Our target is the phage gp6-like head-tail connector protein from Burkholderiales.

Target sequence: MTTLQQAKDHLRVDGDDEDTLIGSMIDAATQAALDYLNLDAIPDPVPAPVEAAILLQVGDLYANREAGGDKQYFTNETYRRLLDPYREMGV

Starting nanobody, numbered sequentially along the chain: QVQLVESGGGSVQAGGSLRLSCAASGSISSFNYTGWYRQAPGKQRELVAAIFQYGVTRYADFVKGRFTISRDNAKNTVYLQMNSLKPEDTAVYYCKAYTYDFSSGGRVDHYWGQGTQVTVSS

The predicted pose of the binder on its target:
């Protein structure tokens, strides 16, 4: 199952009409997670909380896809709690 | 099976330009992430630029608009256009790609190219 299909399952989206839009949301959520974690690449294996944070952000972006407003996380505190254990701190 | 082949490296004068190519071959025709990294002697490998599967790009701060990453899906090739080159850009440049699938236990498959030398003379 592709990452796109996992996101579509998470969103309960059928059909392919929004594939490019949802794909760009996956990219954006993944980039945001890497930036927050201060990492250059997704950890191997991908920690379940990191996967959850990425999908949570995709869900938030998708829910707000028509609003045109500022980006906001569905829950900022939940996102941080999922990711904080995996952050690379500066030396 | 899957191979990444870098090309386009070489020697150039400061202020010059080079275009690096990373061509993918084998059974995988798309990656979730393709990135360019560089390593100068005695330094750690560092990200230069990356492009995600659906076109989102990421650049290191030192790039400062001088480099552009792009992808040609028909050729299965990712490019790094490097303009306004400085001696500090001298390094071996590596192409890295990976795939991940959340449903596969979070496994990430990594692919590296062999590296291509970029040398910038003052």
């Amino acid at each position: 199952m592709t990452t796109l299909q996992q996101a579509k399952d998470h969103l309960r989206v059928d059909g392919d009409d929004e594939d490019t839009l949802i794909g760009s949301m996956i990219d954006a959520a993944t980039q945001a997670a890497l930036d927050y974690l201060n990492l250059d690449a997704i950890p191997d294996p991908v920690p379940a909380p990191v996967e959850a944070a990425i999908l949570l952000q995709v869900g938030d972006l998708y829910a707000n896809r028509e609003a045109g407003g500022d980006k906001q996380y569905f829950t900022n505190e939940t996102y941080r709690r999922l990711l904080d254990p995996y952050r690379e701190m500066g030396v | 099976q899957v191979q990444l082949v870098e090309s386009g490296g070489g020697s150039v004068q400061a202020g010059g330009s080079l275009r690096l190519s990373c061509a993918a071959s084998g059974s995988i025709s798309s990656f979730n992430y393709t990135g360019w990294y560089r390593q100068a002697p005695g330094k750690q490998r560092e990200l230069v630029a990356a492009i995600f599967q659906y076109g989102v790009t990421r650049y290191a701060d030192f790039v400062k608009g001088r480099f552009t990453i792009s992808r040609d899906n028909a050729k299965n090739t990712v490019y790094l256009q490097m303009n306004s080159l400085k001696p500090e850009d001298t390094a071996v440049y590596y192409c890295k790609a990976y795939t991940y699938d959340f449903s596969s236990g979070g496994r990430v498959d990594h692919y590296w190219g062999q590296g291509t030398q970029v040398t910038v003379s003052s």

Every structure and binding effect we discuss is a computed prediction, not a measurement.

## Variant 1: F52N

We begin in the binder's CDR2, where F52 rests against target helix residues D27, T30, Q31 and L34. With F52N, predicted affinity falls sharply, and no reliable bound structure emerges. A small, polar asparagine probably cannot cover the surface that the ring does. The starting design remains our reference, the design to beat.

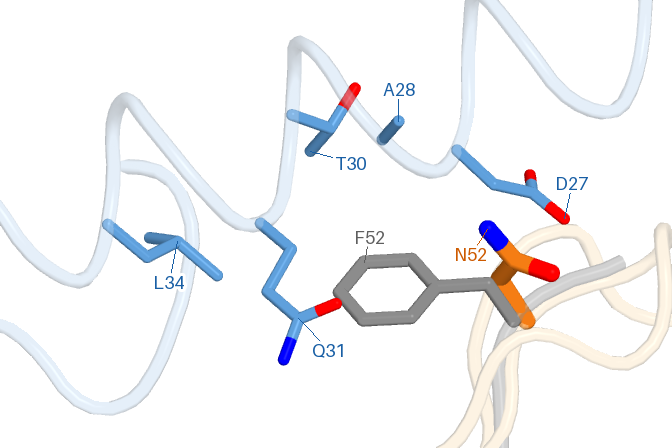
F52N overlaid on the earlier pose near target D27, T30, Q31 and L34, with the old side chain gray, the new one orange and target residues blue. In every panel, a dashed line is a polar contact in that particular model; some don't hold up in repeat predictions, and the text doesn't count them.

## Variant 2: R58K and S103G

Binder R58, in CDR2, forms a salt bridge with target D35 and hydrogen-bonds to the L39 backbone. In CDR3, S103 contacts target Q6. Predicted binding surpasses that of the reference, so both mutations carry forward.

K58 keeps the salt bridge and lies against target Q31, while the G103 backbone hydrogen-bonds to target E51. Glycine may let the loop settle differently, though we cannot divide the credit. Binder D101 also gains contact with target M1.

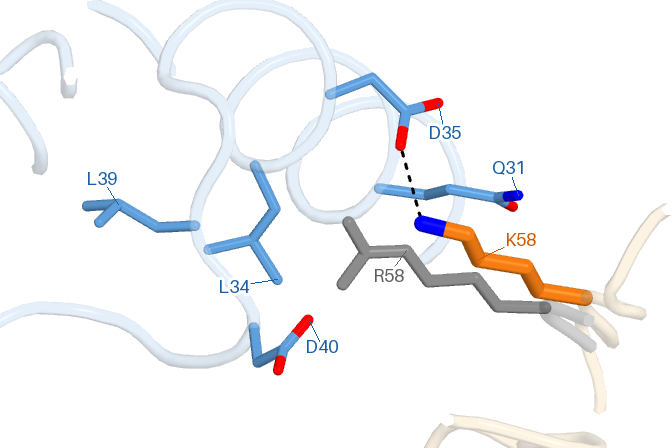
R58K with target Q31, L34, D35, L39 and D40.

## Variant 3: Y33W

In CDR1, binder Y33 only grazes target D40. The expected effect of Y33W on affinity is essentially none. Tryptophan also just brushes D40, suggesting that a larger ring finds little to grip here. We keep the reference.

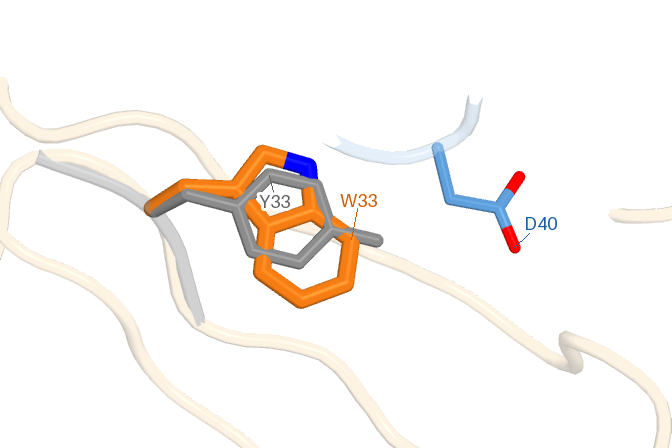
Y33W beside target D40.

## Variant 4: N32S and F102Y

Binder N32, in CDR1, skims target T3, while F102 in CDR3 nestles among target T3, Q6, V46, E51, I54 and L55. The predicted effect on binding is a reduction, and we drop the pair.

S32 has no steady contact, and Y102 retains only T3 and Q6. The added hydroxyl may suit this largely hydrophobic pocket poorly, although N32S could contribute too.

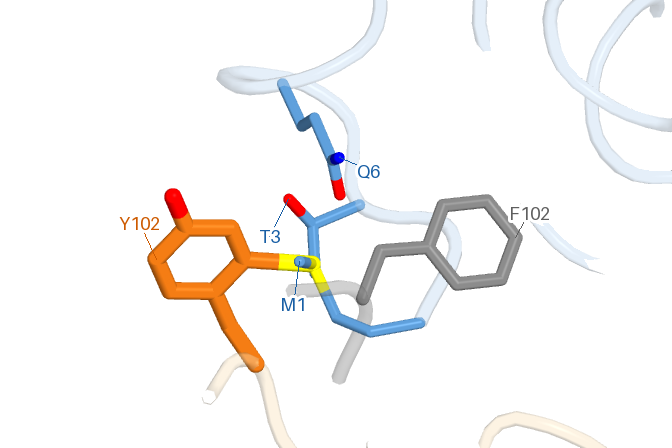
F102Y with target M1, T3 and Q6, the old binder overlaid on the new pose.

## Variant 5: Y100K, D101S and V108A

These all lie in CDR3. Y100 leans on target T3 and I42, D101 on M1, and V108 on I42 and D44. With these mutations, modelled affinity drops steeply, leaving no trustworthy pose. Losing both the ring and the valine plausibly strips the cover from target I42, but no mutation is tested alone.

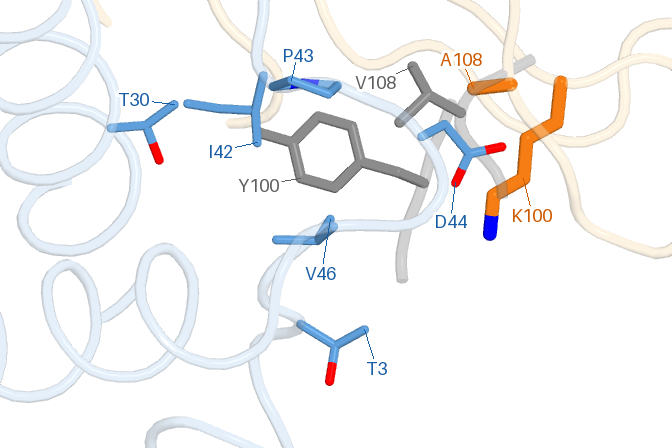
V108A and Y100K with target T3, T30, I42, P43, D44 and V46.

## Variant 6: Y98F, Y100F and G106E

Still in CDR3, Y98 touches target A41, Y100 touches T3 and I42, and the G106 backbone hydrogen-bonds to that of V46. Predicted binding trails the reference.

Both phenylalanines contact target I42, F100 trades T3 for T30 and V46, and E106 keeps the backbone bond. These contacts do not explain the decline. The missing hydroxyls could matter, as could a new negative charge facing an acidic surface.

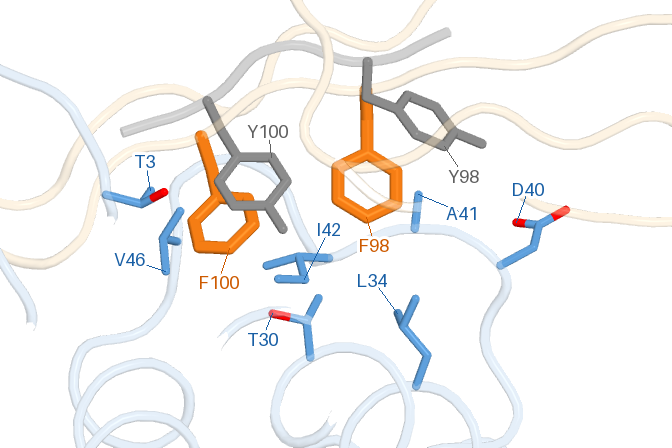
Y100F and Y98F with target T3, T30, L34, A41, I42 and V46.

## Variant 7: Q53H, V56Y and Y100M

In CDR2, Q53 lightly touches target T3 and D27, and V56 holds D27 through packing and a backbone hydrogen bond. Y100 sits against target T3 and I42. The predicted effect is strongly detrimental, with no dependable complex. Again a variant lacking the ring at 100 fares badly, though crowding by Y56 is another possible cause.

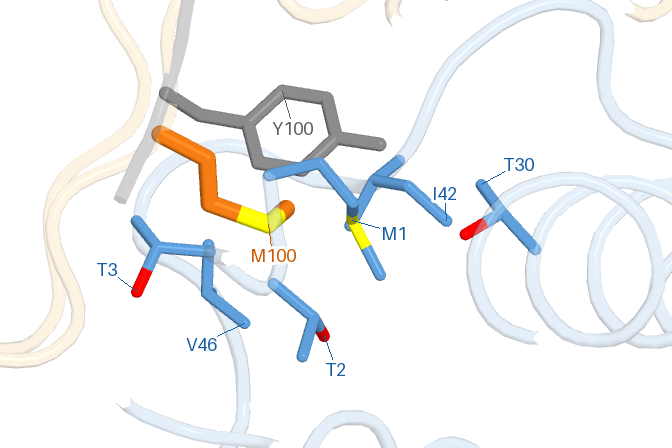
Y100M with target M1, T3, T30, I42 and V46.

## Variant 8: F52L and R107E

Binder F52 spans target D27, T30, Q31 and L34, while R107 in CDR3 just reaches target D44. Judged against the reference, computed binding is reduced.

L52 keeps D27 and T30 but loses Q31 and L34. Together with F52N, this suggests the site needs a broad ring. E107 also puts a negative charge near target D44, which may add to the cost.

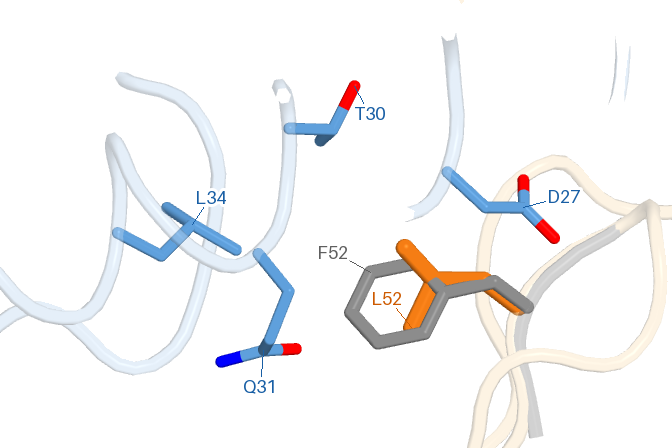
F52L against target D27, T30, Q31 and L34.

## Variant 9: Y54P and G55K

In CDR2, Y54 lies on target G23 and D27, and the backbones of both Y54 and G55 hydrogen-bond to D27. With this pair, predicted affinity plunges, and the binder cannot be placed with confidence. Proline has no backbone NH to donate, and lysine is less free to turn than glycine, so either could disrupt the grip on D27.

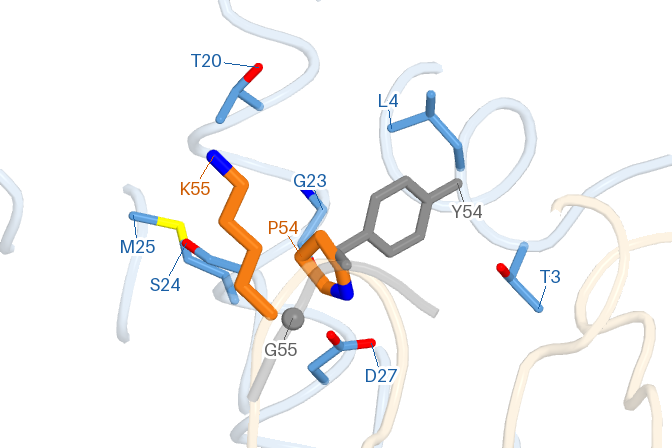
Y54P and G55K overlaid on the earlier pose near target L4, G23, S24 and D27.

## Variant 10: V56L, F102Y and G103D

Binder V56 contacts target D27, F102 fills the pocket by target I54 and L55, and the G103 backbone bonds to target E51. Predicted binding lags far behind the reference, without a credible pose. F102Y appeared in an earlier setback, and D103 would bring a like charge toward E51. Both are suspects, and we cannot clear V56L.

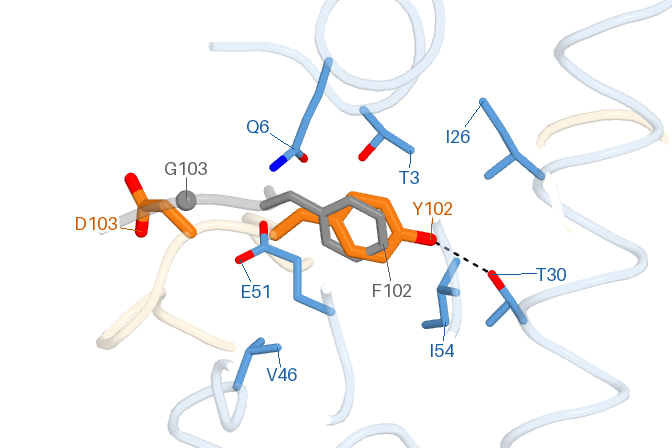
F102Y and G103D with target T3, Q6, V46, E51 and I54.

## Variant 11: G105L and R107W

In CDR3, G105 brushes target P45 and V46, and R107 brushes D44. The expected effect on affinity is severely detrimental, and the bound arrangement is unresolved. Such light contacts hardly explain it. Perhaps the loop needs glycine's flexibility or lacks room for the added bulk.

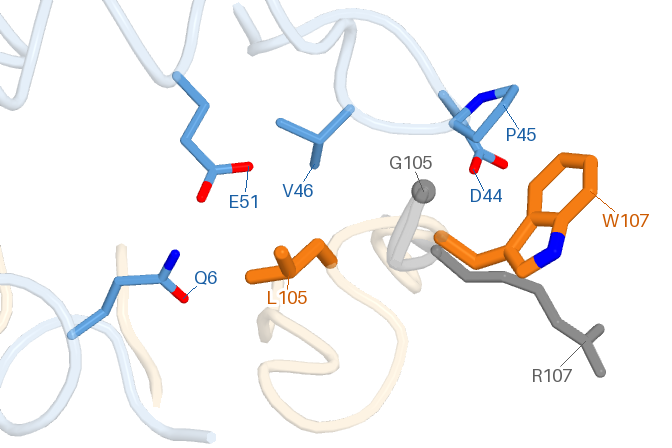
G105L and R107W overlaid on the earlier pose near target D44, P45 and V46.

## Variant 12: Y33N and Q53D

Binder Y33 sits at the edge of target D40, and Q53 at the edge of T3 and D27. The predicted effect is a large reduction in binding, with no convincing docked structure. Aspartate at 53 may be repelled by target D27, though Y33N could share the blame.

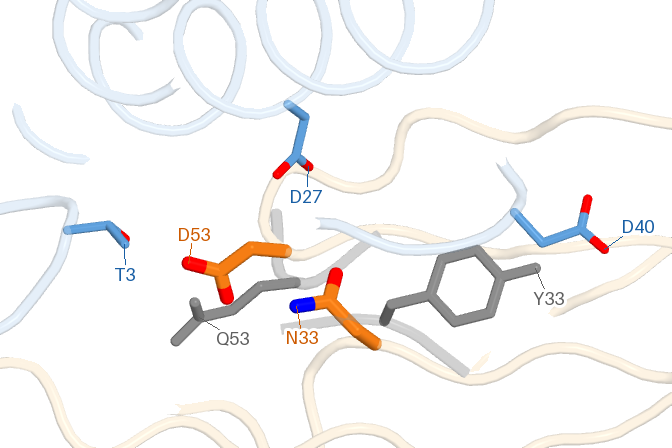
Y33N and Q53D overlaid on the earlier pose near target T3, D27 and D40.

## Variant 13: V56N

Binder V56 presses on target D27 and bonds to it through its backbone. With V56N, predicted affinity stays about where it was.

Asparagine preserves both interactions and adds a hydrogen bond to the target S24 backbone. Elsewhere, binder Y100 and D101 lose contact with target T3 and M1, respectively, so gains and losses may cancel. The reference keeps valine.

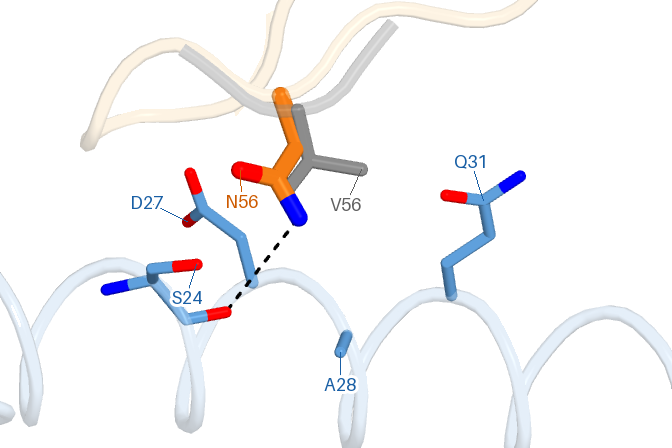
V56N with target S24, D27, A28 and Q31.

## Variant 14: N32Y

Binder N32 makes only glancing contact with target T3. Predicted binding by N32Y falls far short of the reference, and no firm pose is found. The old contact says little about why. Tyrosine may simply be too large here, crowding the target or the neighbouring binder loops.

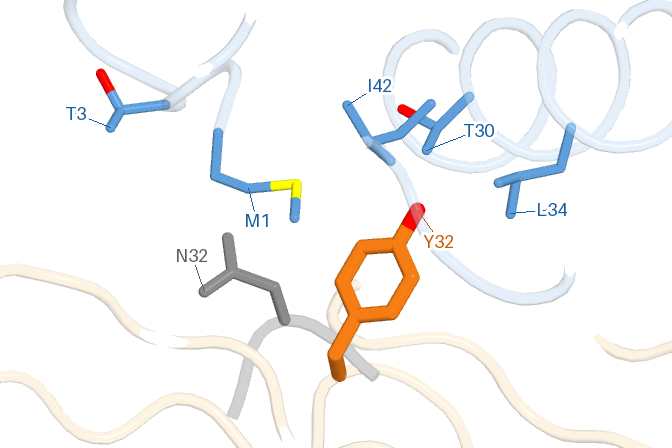
N32Y with target M1, T3, T30, L34 and I42.

## Variant 15: Y54H and V56N

Binder Y54 covers target G23 and D27, and V56 also contacts D27. The computed effect is strongly detrimental, leaving the pose uncertain. Since V56N alone was neutral, Y54H is the likelier cause. Its smaller, more polar ring may cover the helix near G23 less well.

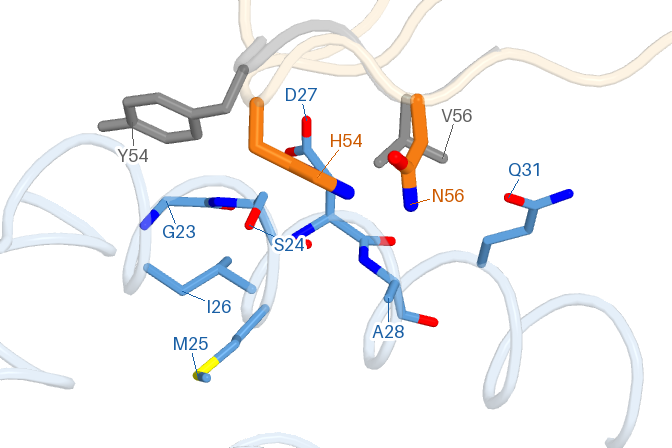
Y54H and V56N overlaid on the earlier pose near target G23, S24, D27 and Q31.

## Variant 16: Q53K, G106L and V108H

Binder Q53 grazes target T3 and D27, G106 pairs with the V46 backbone, and V108 rests on I42 and D44, with a backbone bond to D44. The predicted effect on binding is a reduction.

K53 scarcely reaches target D27, and L106 loses the V46 bond. H108 keeps its packing but hydrogen-bonds to the target P43 backbone instead of D44. Bulkier residues may pull CDR3 out of alignment with this target loop.

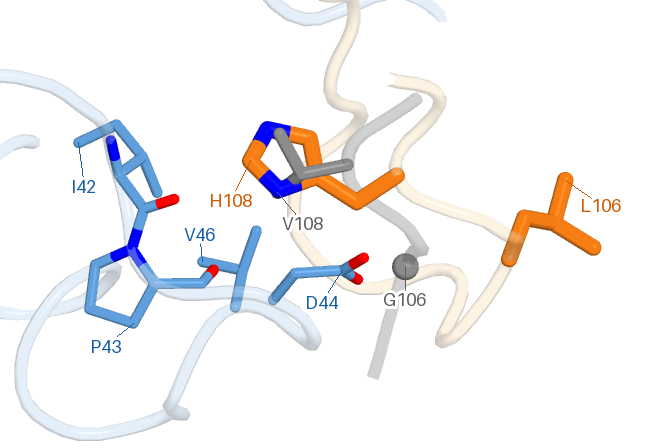
V108H and G106L with target I42, P43, D44 and V46.

## Variant 17: G106S

Binder G106 meets target V46 through a hydrogen bond between their backbones. With G106S, predicted affinity rises, and this becomes our reference.

Serine keeps the bond and adds packing against V46. A small side chain apparently fits here, whereas the larger glutamate and leucine both came in variants predicted to bind more weakly.

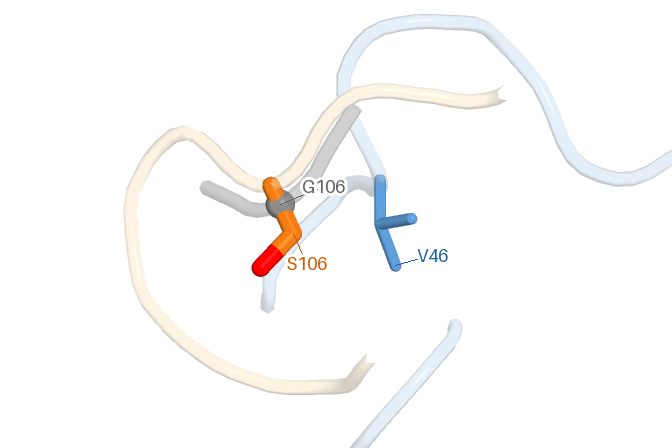
G106S beside target V46.

## Variant 18: Y33K and D109Y

Binder Y33 is in slight contact with target D40, and D109 in CDR3 has no steady partner. Predicted binding resembles that of the reference, so we leave it unchanged.

K33 forms a salt bridge with D40 and bonds to its backbone, while Y109 stays clear of the target. The cost of taking these charges out of water may offset the new attraction.

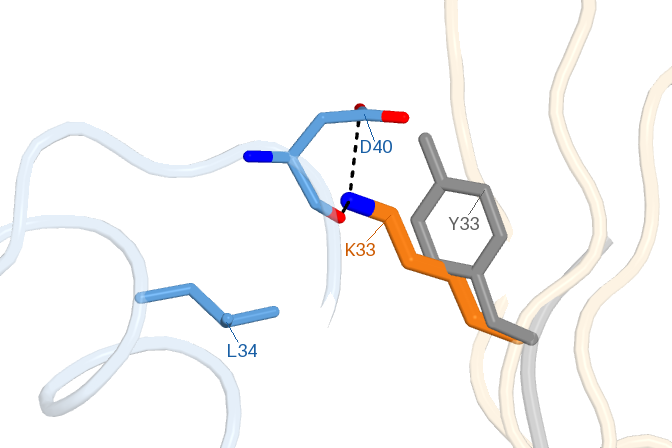
Y33K with target L34 and D40.

## Variant 19: Y33K, D101R and D109Y

The same pair is joined by a mutation at binder D101, which touches target M1. The expected effect on affinity is beneficial, and all three carry forward.

K33 again engages target D40, Y109 remains uninvolved, and R101 lies along target M1 and T2. Because the pair alone was neutral, D101R appears to make the difference, at least in this background. Its longer reach and positive charge probably suit this acidic target.

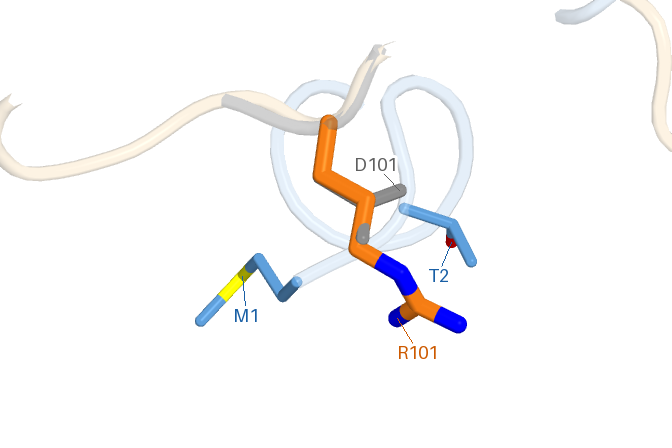
D101R with target M1 and T2.

## What this target wants

Variant 19 is the best design overall. It carries Y33K, R58K, D101R, S103G, G106S and D109Y, has a confidently modelled interface, and is predicted to bind far better than the start.

Final sequence: QVQLVESGGGSVQAGGSLRLSCAASGSISSFNKTGWYRQAPGKQRELVAAIFQYGVTKYADFVKGRFTISRDNAKNTVYLQMNSLKPEDTAVYYCKAYTYRFGSGSRVYHYWGQGTQVTVSS

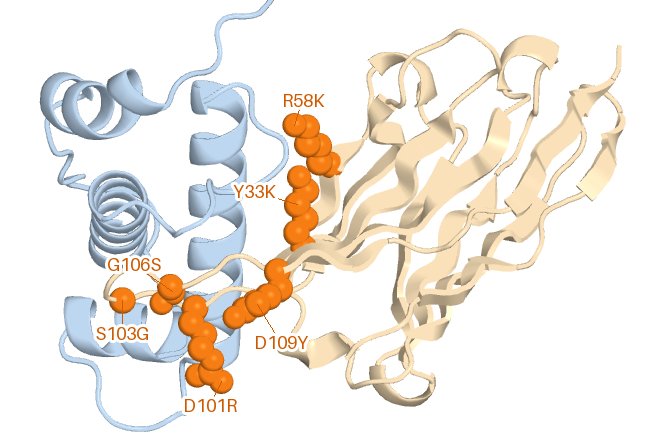
The final complex, target pale blue and binder pale orange, with side chains that differ from the start as orange spheres.

The predictions favor aromatic anchors on the binder: F52 across the target helix from D27 to L34, Y54 by G23, Y100 on I42, and F102 in the pocket lined by V46, I54 and L55. Replacing any of them accompanied weaker predicted binding, though only F52 was changed alone.

They also favor preserving backbone hydrogen bonds, from binder positions 53 to 56 to target D27, and from G103, S106 and V108 to target E51, V46 and D44. That argues for glycine at 55, 103 and 105, serine at 106, and a compact residue at 56 and 108.

Around these anchors, the favored design places positive side chains: K58 by target D35, R101 along M1 and T2, R107 by D44, and K33 by D40, although that last salt bridge brought no clear gain when first introduced. The predictions discourage bulk at binder position 32 and, more tentatively, proline at 54, large residues at 105 and 106, and new negative charges facing target D27, D44 or E51.